Predicted effects of residue swaps in an antibody Fv against Pantoea pyrimidine/purine nucleoside phosphorylase

The target was pyrimidine/purine nucleoside phosphorylase from Pantoea, an enzyme that splits nucleosides into a free base and a sugar phosphate; the sequence used may be one domain of it. The binder was an antibody Fv, a heavy-chain and a light-chain variable domain. Both the structures and the effects on binding reported here were computed, not measured, and may be wrong.

Target sequence: MSDTLTFDRTYIFFDGRVVLRDFYQDDIKLTMGYMAKGEFKWLADKTERFTIVSGLANFIFDGKIIPAEPGSIITVPEGKTFTVHVSEPIDYRCYYG

Starting antibody sequence: VH: QVQLQQWGAGLLKPSETLSLTCAVYGVSISDNWWYWIRQPPGKGLEWIGEIMHRQPANYNPSLKSRVTISVDTSKNQFSLKLSSVTAADTAVYYCARLRPVSSPTPFGALDIWGQGTMVTVSS VL: DIQMTQSPSSLSASVGDRVTITCRASQSVIYFLNWYQQKPGKAPKLLIYAASNLQSGVPSRFSGSGSGTDFTLTISSLQPEDFATYYCQQIFYEPPTFGQGTKLEIK

The two are predicted to dock like this:
């Protein structure tokens, strides 16, 4: 019920091409993320729900290609590896579970 | 220039644990996906699994119960362990790199390979 | 798992010949298809990625084409150093899988 985000941690990957900042709101984890143009591969160890704020990308996993643009919502099931092909740098939010 | 050099014991008895190491030269092991692939004599290639630093490893479901892949950033190395080996695990084992994210054309492919290690499981 | 079937399993050809090797996926992999070359006693070498893109340092006589389920590797004028085994690989479905290989021998 809190309106407050509590900062947890920053991750910087790929020489600054990916920057993730993790927060909590009432024990709910939120990542505010940036991915530059390029290809990035990840493993979803929990279900991940992406909301795209800006940029263009494709989310690719297990036989699916999901285009992403501002306002898109992409869900990656727990246990899946996925690739994000970024054509215009993305700013996004990710919720877990 | 990026190079991969691998080593480990090449002759094992059934039930032993296969242990291989791949050293990475010319690039930091962080921020890259690293693969293990194997090839039984006279046969094709099989994906064993993959890892990136600070990410969980991902394994071929057919081997998952017996395989562990680890990264040691202080040595710039990654490793493969395969437990409870049998004659069916006899193969040449390769380490490899997934093309880096900074590539001008993003797409997953294995662009750098180690020299290979022949592992024989005796009867 | 996605089955990758190469044709032919082996072939003989002469220097200068145009050689075509095919790869068929059991389900569409769109363009997520790589080709590798492997010489005896050596590790595979990446030739083509994303169905048709030539890897840096690979001679222009190599080319790839296709999409969906049917893919082709072409060598426009065979050279002595091209005698090897060729593998396709799909990376669209998990686990990534390889074809059984095509052995190219000198005639």
């Amino acid at each position: 019920m809190s309106d407050t985000l509590t900062f947890d941690r920053t991750y910087i990957f790929f020489d600054g091409r990916v920057v993730l900042r993790d927060f909590y709101q009432d024990d709910i984890k939120l990542t505010m993320g940036y991915m530059a143009k390029g290809e990035f591969k990840w493993l979803a160890d929990k279900t991940e729900r992406f909301t795209i704020v800006s940029g263009l990308a494709n989310f690719i996993f297990d036989g699916k290609i999901i285009p992403a643009e501002p306002g898109s919502i992409i869900t990656v099931p727990e246990g899946k590896t996925f690739t994000v092909h970024v054509s215009e740098p993305i700013d996004y939010r990710c919720y877990y579970g | 220039q990026v190079q991969l050099q691998q080593w480990g014991a090449g002759l094992l008895k059934p039930s032993e644990t296969l242990s291989l190491t791949c050293a990475v030269y010319g690039v930091s092991i962080s921020d890259n996906w690293w693969y293990w692939i194997r090839q039984p004599p006279g046969k094709g290639l099989e994906w064993i699994g993959e890892i990136m630093h600070r990410q969980p490893a991902n394994y071929n479901p057919s081997l998952k119960s017996r395989v562990t892949i680890s990264v040691d950033t202080s040595k710039n190395q990654f490793s493969l362990k395969l437990s409870s080996v049998t004659a069916a695990d006899t193969a040449v084992y390769y380490c490899a790199r997934l093309r880096p994210v900074s590539s001008p054309t993003p797409f997953g492919a294995l662009d750098i390979w180690g020299q290979g290690t022949m592992v024989t499981v005796s009867s | 798992d996605i089955q990758m079937t190469q044709s032919p399993s082996s072939l003989s050809a002469s220097v200068g010949d145009r050689v075509t090797i095919t790869c068929r996926a059991s389900q569409s992999v769109i363009y997520f298809l790589n080709w590798y070359q492997q010489k005896p006693g050596k590790a595979p070498k990446l030739l083509i990625y994303a169905a048709s893109n030539l890897q840096s340092g690979v001679p222009s006589r190599f080319s790839g084409s296709g999409s969906g389920t049917d893919f082709t590797l072409t060598i426009s004028s065979l050279q002595p150093e091209d005698f090897a085994t060729y593998y396709c690989q799909q990376i669209f479905y998990e686990p990534p899988t390889f074809g059984q290989g095509t052995k190219l021998e000198i005639k």

Residues are numbered sequentially along each chain, not by an antibody numbering scheme. The site on the target was built mostly from strands, with two short loop stretches, Phe14-Asp15 and Asp62-Gly63. It combined greasy side chains (Phe13, Phe14, Phe40, Trp42, Leu43, Ile60, Ile65) with charged ones (Arg17, Glu39, Lys41, Lys64) and a polar edge at Thr81 and Thr83.

In the starting model, the heavy chain covered most of this surface. Heavy-chain Asp31, Met52 and Arg54 lay against the Phe13-Phe14 stretch, Asp31 also hydrogen bonding to the backbone of Phe14. Heavy-chain Trp33 and Gln55 sat over Trp42 and bonded to the backbones of Lys41 and Leu43 respectively, while Glu50 formed a salt bridge with Lys41 and Tyr35 a hydrogen bond to it. The light chain held the other side, where Ile30, Phe32 and Phe92 met Ile60 and Ile65, and Tyr93 and Glu94 met the Asp62-Gly63 loop.

The first mutant carried heavy-chain Val101 to Gly. Val101, in the third heavy-chain loop, had rested against Phe14, Glu39 and Phe40 of the target. Predicted binding was much weaker, and the working design stayed unchanged. The model gave no reliable placement for Gly101, so its contacts cannot be described. Glycine has no side chain with which to fill the space beside the two phenylalanines, which may account for the loss.

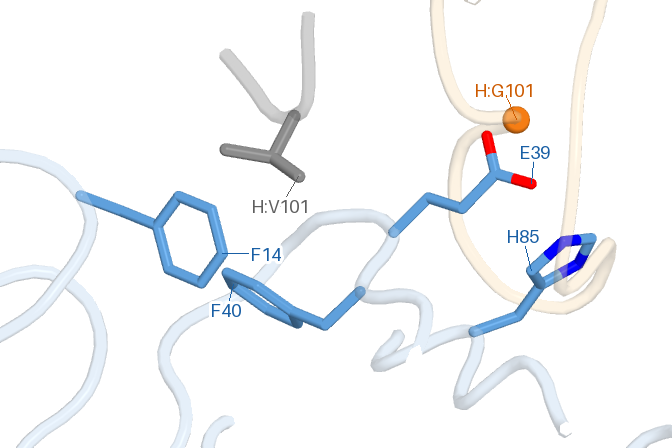
Heavy-chain Val101 to Gly, laid onto the earlier design's pose, with the old side chain in gray, the new residue in orange and target residues Phe14, Glu39, Phe40 and His85 in blue. Dashes in these pictures mark polar contacts in a single prediction; the text goes by what most predictions agree on, which may be fewer bonds.

At the same position, the next mutant tested heavy-chain Val101 to Ser, again replacing the contacts with Phe14, Glu39 and Phe40. The result was a large predicted gain, and Ser101 was carried forward. The serine still lay against Phe14 and Phe40, no longer packed on Glu39, and formed a hydrogen bond to Arg17. A small polar side chain probably suits this spot because it can meet the aromatic surface and also satisfy a charged neighbor, which valine cannot do.

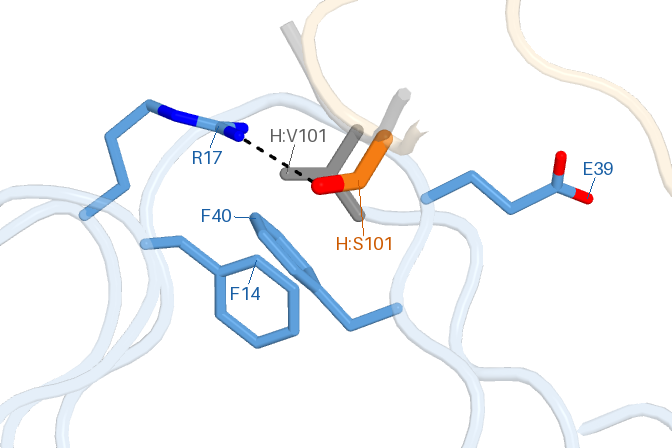
Heavy-chain Val101 to Ser, with target residues Phe14, Arg17, Glu39 and Phe40.

Two heavy-chain swaps were then made together: Pro56 to Gly and Gly108 to Glu. Pro56, in the second loop, had packed on Leu43 and Asp45; Gly108, in the third, had only grazed Glu39. Predicted binding became stronger, and both swaps entered the working design. Gly56 kept just a slight touch on Leu43, whereas Glu108 packed on Lys41 and formed a salt bridge with it. Heavy-chain Trp33 also gained packing on Leu43, although the backbone hydrogen bond from heavy-chain Phe107 to Glu39 and one from light-chain Glu94 to the backbone of Thr81 disappeared. The opposite charges of Glu108 and Lys41 offer a likely reason, but the pair was not separated, so neither swap can be credited alone.

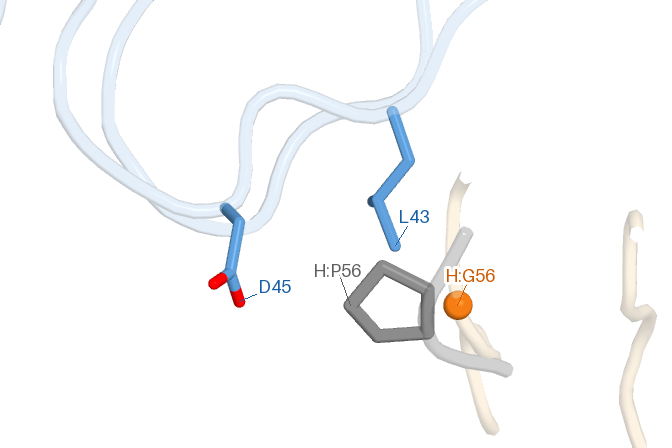
Heavy-chain Pro56 to Gly, with target residues Leu43 and Asp45.

On the light chain, the next mutant had Tyr93 to Lys. Tyr93 had packed on Gly63 in the target's loop. This brought a large predicted loss, and the working design was kept. Lys93 still packed on Gly63, but the whole pose shifted: heavy-chain Met52 came away from Phe13, Arg54 lost its hydrogen bond to the backbone of Ile12, and Glu108 no longer packed on Lys41. Replacing an aromatic ring with a flexible, charged chain may be what disturbed the fit.

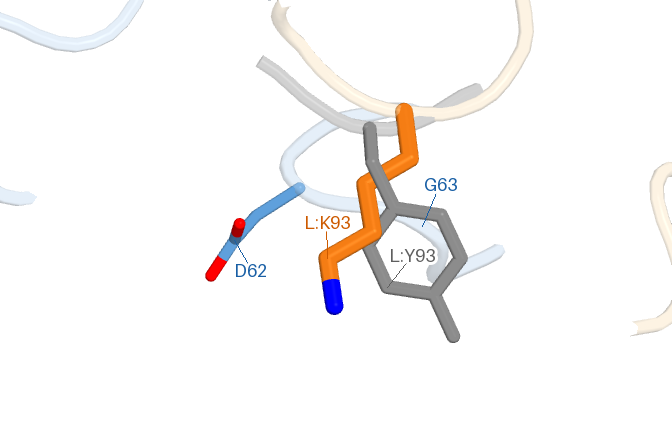
Light-chain Tyr93 to Lys, with target residues Asp62 and Gly63.

Another paired mutant joined heavy-chain Gly56 to Asp with light-chain Phe32 to Ser. Gly56 had made only a slight contact with Leu43, while Phe32 had packed on Ile60 and Ile65. Predicted binding fell sharply, and neither swap was kept. No trustworthy placement emerged for either new residue. Serine is too small and polar to replace a phenylalanine between two isoleucines, which may have contributed, but the share of each swap is unknown.

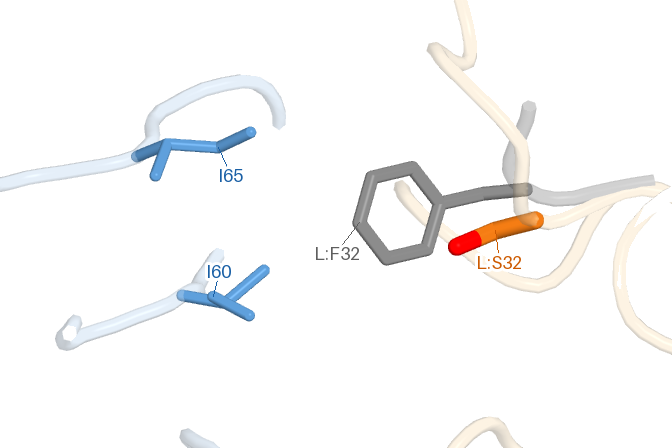
Light-chain Phe32 to Ser, laid onto the earlier design's pose, with target residues Ile60 and Ile65.

Heavy-chain Ala57 to Thr followed, next door to Gly56. Ala57 had touched Leu43 only lightly. The outcome was a predicted loss, less severe than the preceding one, and alanine stayed. Thr57 made the same light contact with Leu43, so the contacts do not explain the result.

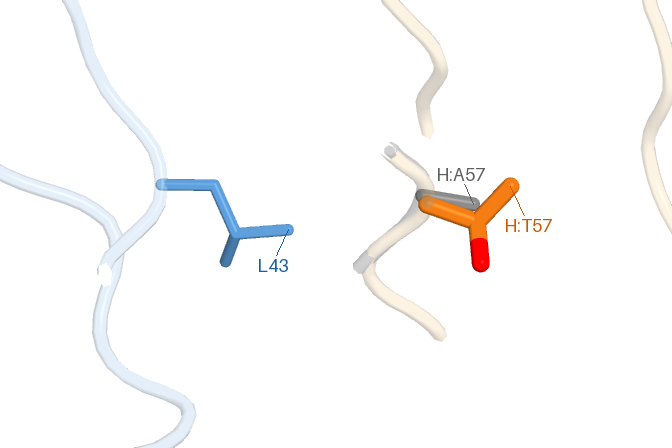
Heavy-chain Ala57 to Thr, with target residue Leu43.

The next mutant combined heavy-chain Met52 to Val with heavy-chain Phe107 to Trp. Met52 had packed on Phe13 and Phe14; Phe107 had made only marginal contact with Glu39. Predicted binding was far weaker, leaving the working design as it was. Val52 now packed on Trp42 and Leu43 instead of the phenylalanines, and Trp107 did no more at Glu39 than phenylalanine had. Around them, Trp33 moved from Trp42 and Leu43 to Phe14 and Phe40, and Asp31 lost its packing on Phe13. Valine's shorter side chain may not reach the ground that methionine covered, though the two swaps cannot be told apart.

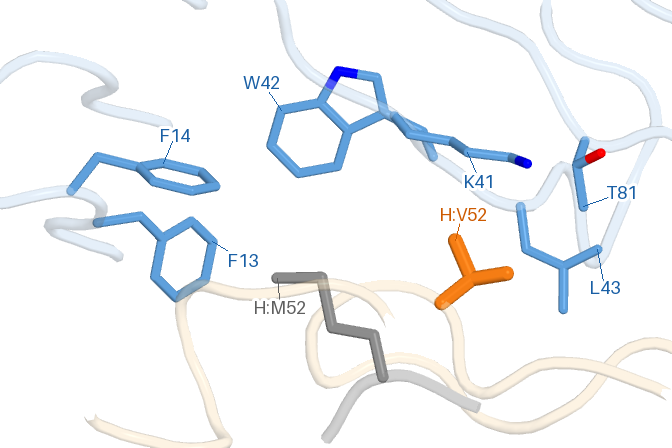
Heavy-chain Met52 to Val, with target residues Phe13, Phe14, Lys41, Trp42, Leu43 and Thr81.

Heavy-chain Phe107 to Gly was tested by itself, again exchanging a residue that merely brushed Glu39. It gave a predicted gain, and Gly107 joined the working design. The glycine's backbone formed a hydrogen bond to Glu39. Nearby, heavy-chain Pro106 packed on His85, Glu108 gained a hydrogen bond to Thr83, and light-chain Ile30 packed on Ile65; in exchange, Glu108 gave up its packing on Lys41 and light-chain Glu94 its hydrogen bond to Thr81. Removing a bulky ring that did little work probably let the loop settle closer to the target.

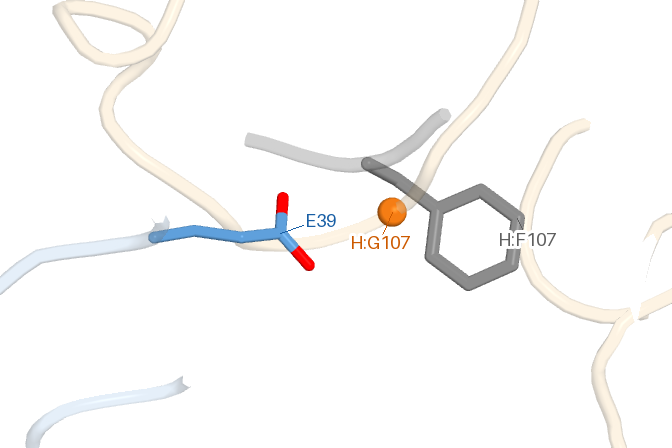
Heavy-chain Phe107 to Gly, with target residue Glu39.

In the first heavy-chain loop, the next mutant made Asp31 to Ile. Asp31 had packed on Phe13 and Phe14, and its side chain had bonded to the backbone of Phe14. A large predicted loss resulted, so aspartate remained. Ile31 only skimmed Phe14, and Met52 and Arg54 both lost contact with Phe13, Arg54 also dropping its bond to the backbone of Ile12. A new hydrogen bond from Gln55 to the backbone of Lys41 did not make up for this. Isoleucine's side chain cannot form a hydrogen bond, a plausible cause of the decline.

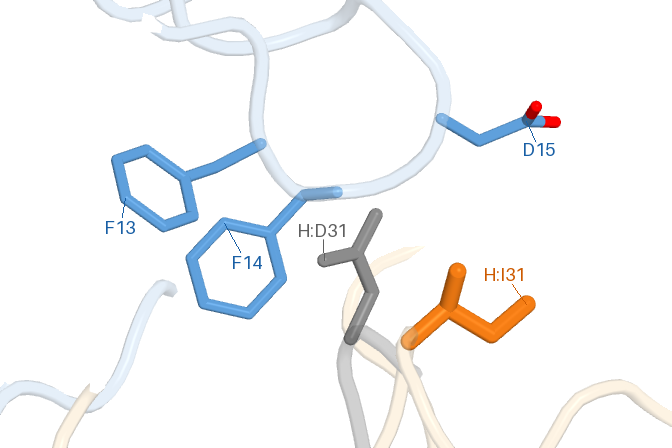
Heavy-chain Asp31 to Ile, with target residues Phe13, Phe14 and Asp15.

Heavy-chain Gly107 to Ser came next, at the position whose backbone was bonded to Glu39. Predicted binding was weaker, and glycine was retained. Ser107 barely met Glu39 and the backbone hydrogen bond was gone, as were the packing of heavy-chain Ser101 on Phe14 and of light-chain Ile30 on Ile65. Even a small side chain may be enough to upset the loop here.

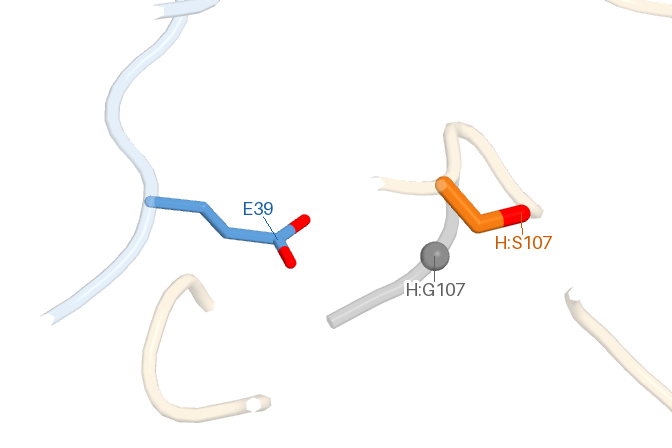
Heavy-chain Gly107 to Ser, with target residue Glu39.

Heavy-chain Leu98 to Ala altered the start of the third loop, where leucine had only a faint contact with Lys41. The mutant showed a predicted loss and was set aside. Ala98 had no lasting contact with the target. Glu108 packed on Lys41 again but lost its bond to Thr83, and light-chain Glu94 gained hydrogen bonds to Thr81. These mixed changes do not clearly explain the loss.

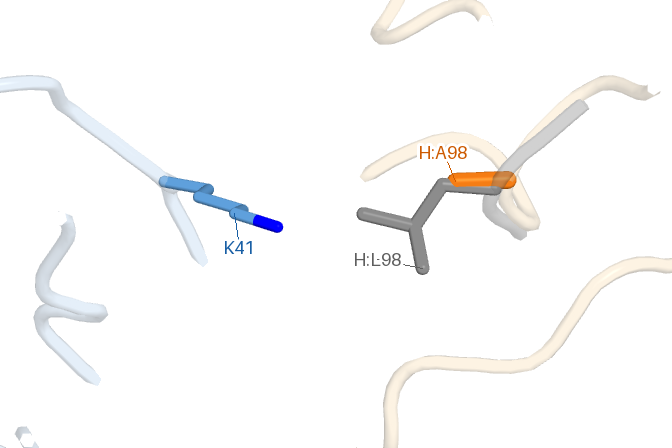
Heavy-chain Leu98 to Ala, with target residue Lys41.

A further pair put heavy-chain Asp31 to Thr together with heavy-chain Gly56 to Tyr. Asp31 held its place against Phe13 and Phe14 with the bond to the Phe14 backbone; Gly56 touched Leu43 lightly. Predicted binding dropped by a large margin, and the working design stood. Thr31 made only weak contact with Phe14 and Asp15, without the hydrogen bond. Tyr56 did pack on Leu43, but Trp33 lost its own packing there, and Arg54 again let go of Ile12 and Phe13. Losing the charged side chain at position 31 may have mattered, though Tyr56 could share the blame.

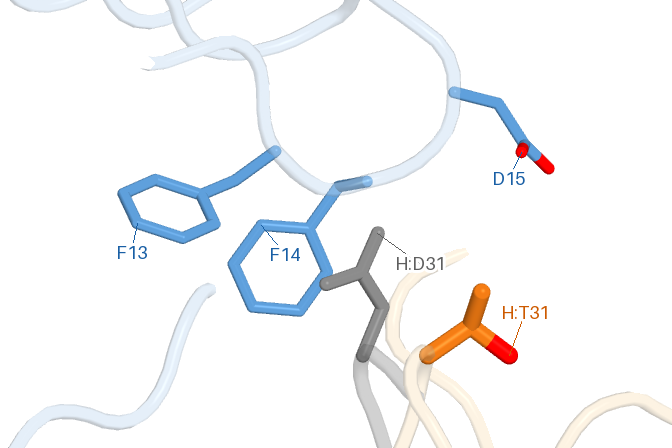
Heavy-chain Asp31 to Thr, with target residues Phe13, Phe14 and Asp15.

Heavy-chain Trp33 to Tyr was then tried at the center of the site, where tryptophan packed on Lys41, Trp42 and Leu43 and bonded to the backbone of Lys41. The mutant suffered a large predicted loss and was not adopted. Tyr33 kept only its packing on Lys41, and Met52 came off Phe13, while Gln55 picked up a hydrogen bond to the Lys41 backbone. Tyrosine's smaller ring system probably covers too little of this greasy surface.

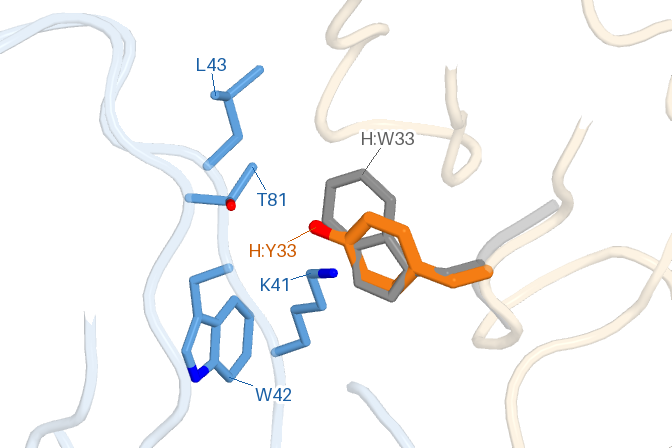
Heavy-chain Trp33 to Tyr, with target residues Lys41, Trp42, Leu43 and Thr81.

Light-chain Pro96 to Thr changed a residue with no steady contact to the target. Predicted binding was essentially unchanged, and proline was kept. Thr96 made no steady contact either, which fits the flat result.

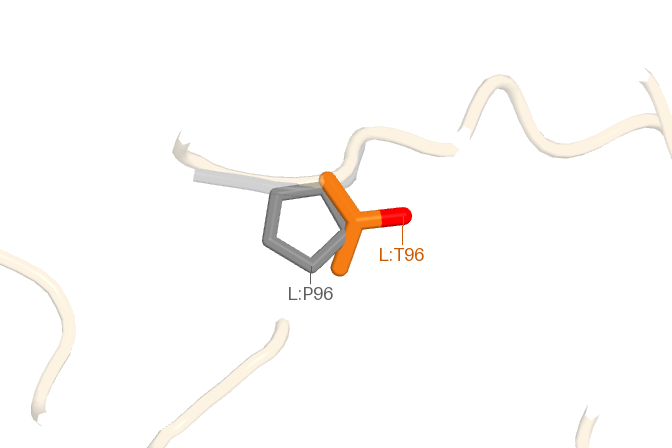
Light-chain Pro96 to Thr, with no target residue close enough to be drawn.

Light-chain Tyr93 to Trp returned to the residue packed on Gly63. It left predicted binding about level, so tyrosine remained. Trp93 packed on Gly63 just as tyrosine had, consistent with one aromatic side chain standing in for another.

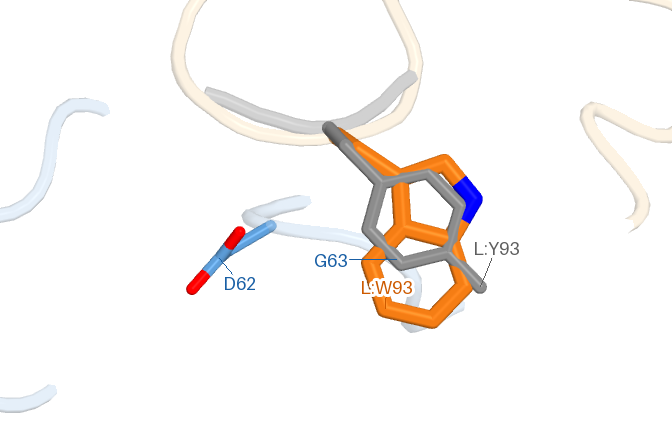
Light-chain Tyr93 to Trp, with target residues Asp62 and Gly63.

The best design overall was therefore the one reached with heavy-chain Phe107 to Gly. It carried four heavy-chain swaps, Val101 to Ser, Pro56 to Gly, Gly108 to Glu and Phe107 to Gly, and an unchanged light chain. Its predicted gain over the starting antibody was large.

Final antibody sequence: VH: QVQLQQWGAGLLKPSETLSLTCAVYGVSISDNWWYWIRQPPGKGLEWIGEIMHRQGANYNPSLKSRVTISVDTSKNQFSLKLSSVTAADTAVYYCARLRPSSSPTPGEALDIWGQGTMVTVSS VL: DIQMTQSPSSLSASVGDRVTITCRASQSVIYFLNWYQQKPGKAPKLLIYAASNLQSGVPSRFSGSGSGTDFTLTISSLQPEDFATYYCQQIFYEPPTFGQGTKLEIK

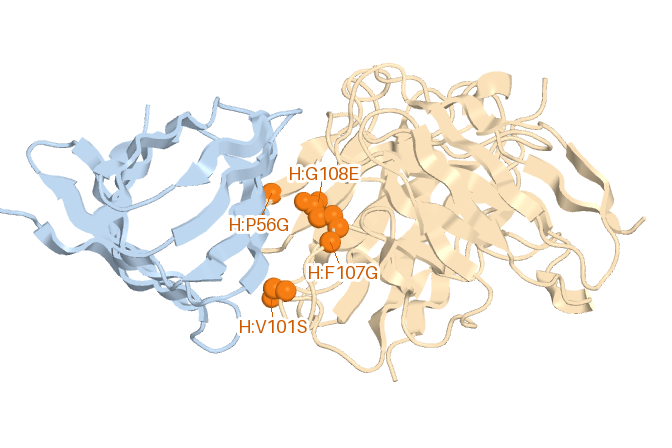
The whole final complex, with the target in pale blue, the binder in pale orange and the side chains that differ from the start as orange spheres.

Taken together, the predictions favor a binder that pairs a broad aromatic center with well-placed charge. At heavy-chain position 33 they favor tryptophan over Trp42 and Leu43; tyrosine was not enough. At position 31 they favor aspartate, bonded to the Phe14 backbone: isoleucine alone lost heavily, as did threonine, though only alongside Tyr56. Lys41 appears to want negative charge, supplied by Glu50 and, with less certainty because it arrived with Gly56, by Glu108. Position 101 favors serine, small and polar, near Phe14, Phe40 and Arg17, over valine and especially glycine.

Position 107 favors glycine, whose backbone can meet Glu39; phenylalanine and serine both fared worse, and bulk there is best avoided. Alanine at 57 and leucine at 98 also look worth keeping, for reasons the contacts leave open. Methionine at 52 and light-chain Phe32 seem useful against greasy target residues, but each was changed only in a pair. Position 56 is equally unresolved, since glycine, aspartate and tyrosine there were all tested with a second swap. On the light chain, position 93 favors an aromatic side chain beside Gly63, tyrosine or tryptophan alike, and disfavors lysine, while position 96 appears indifferent to proline or threonine.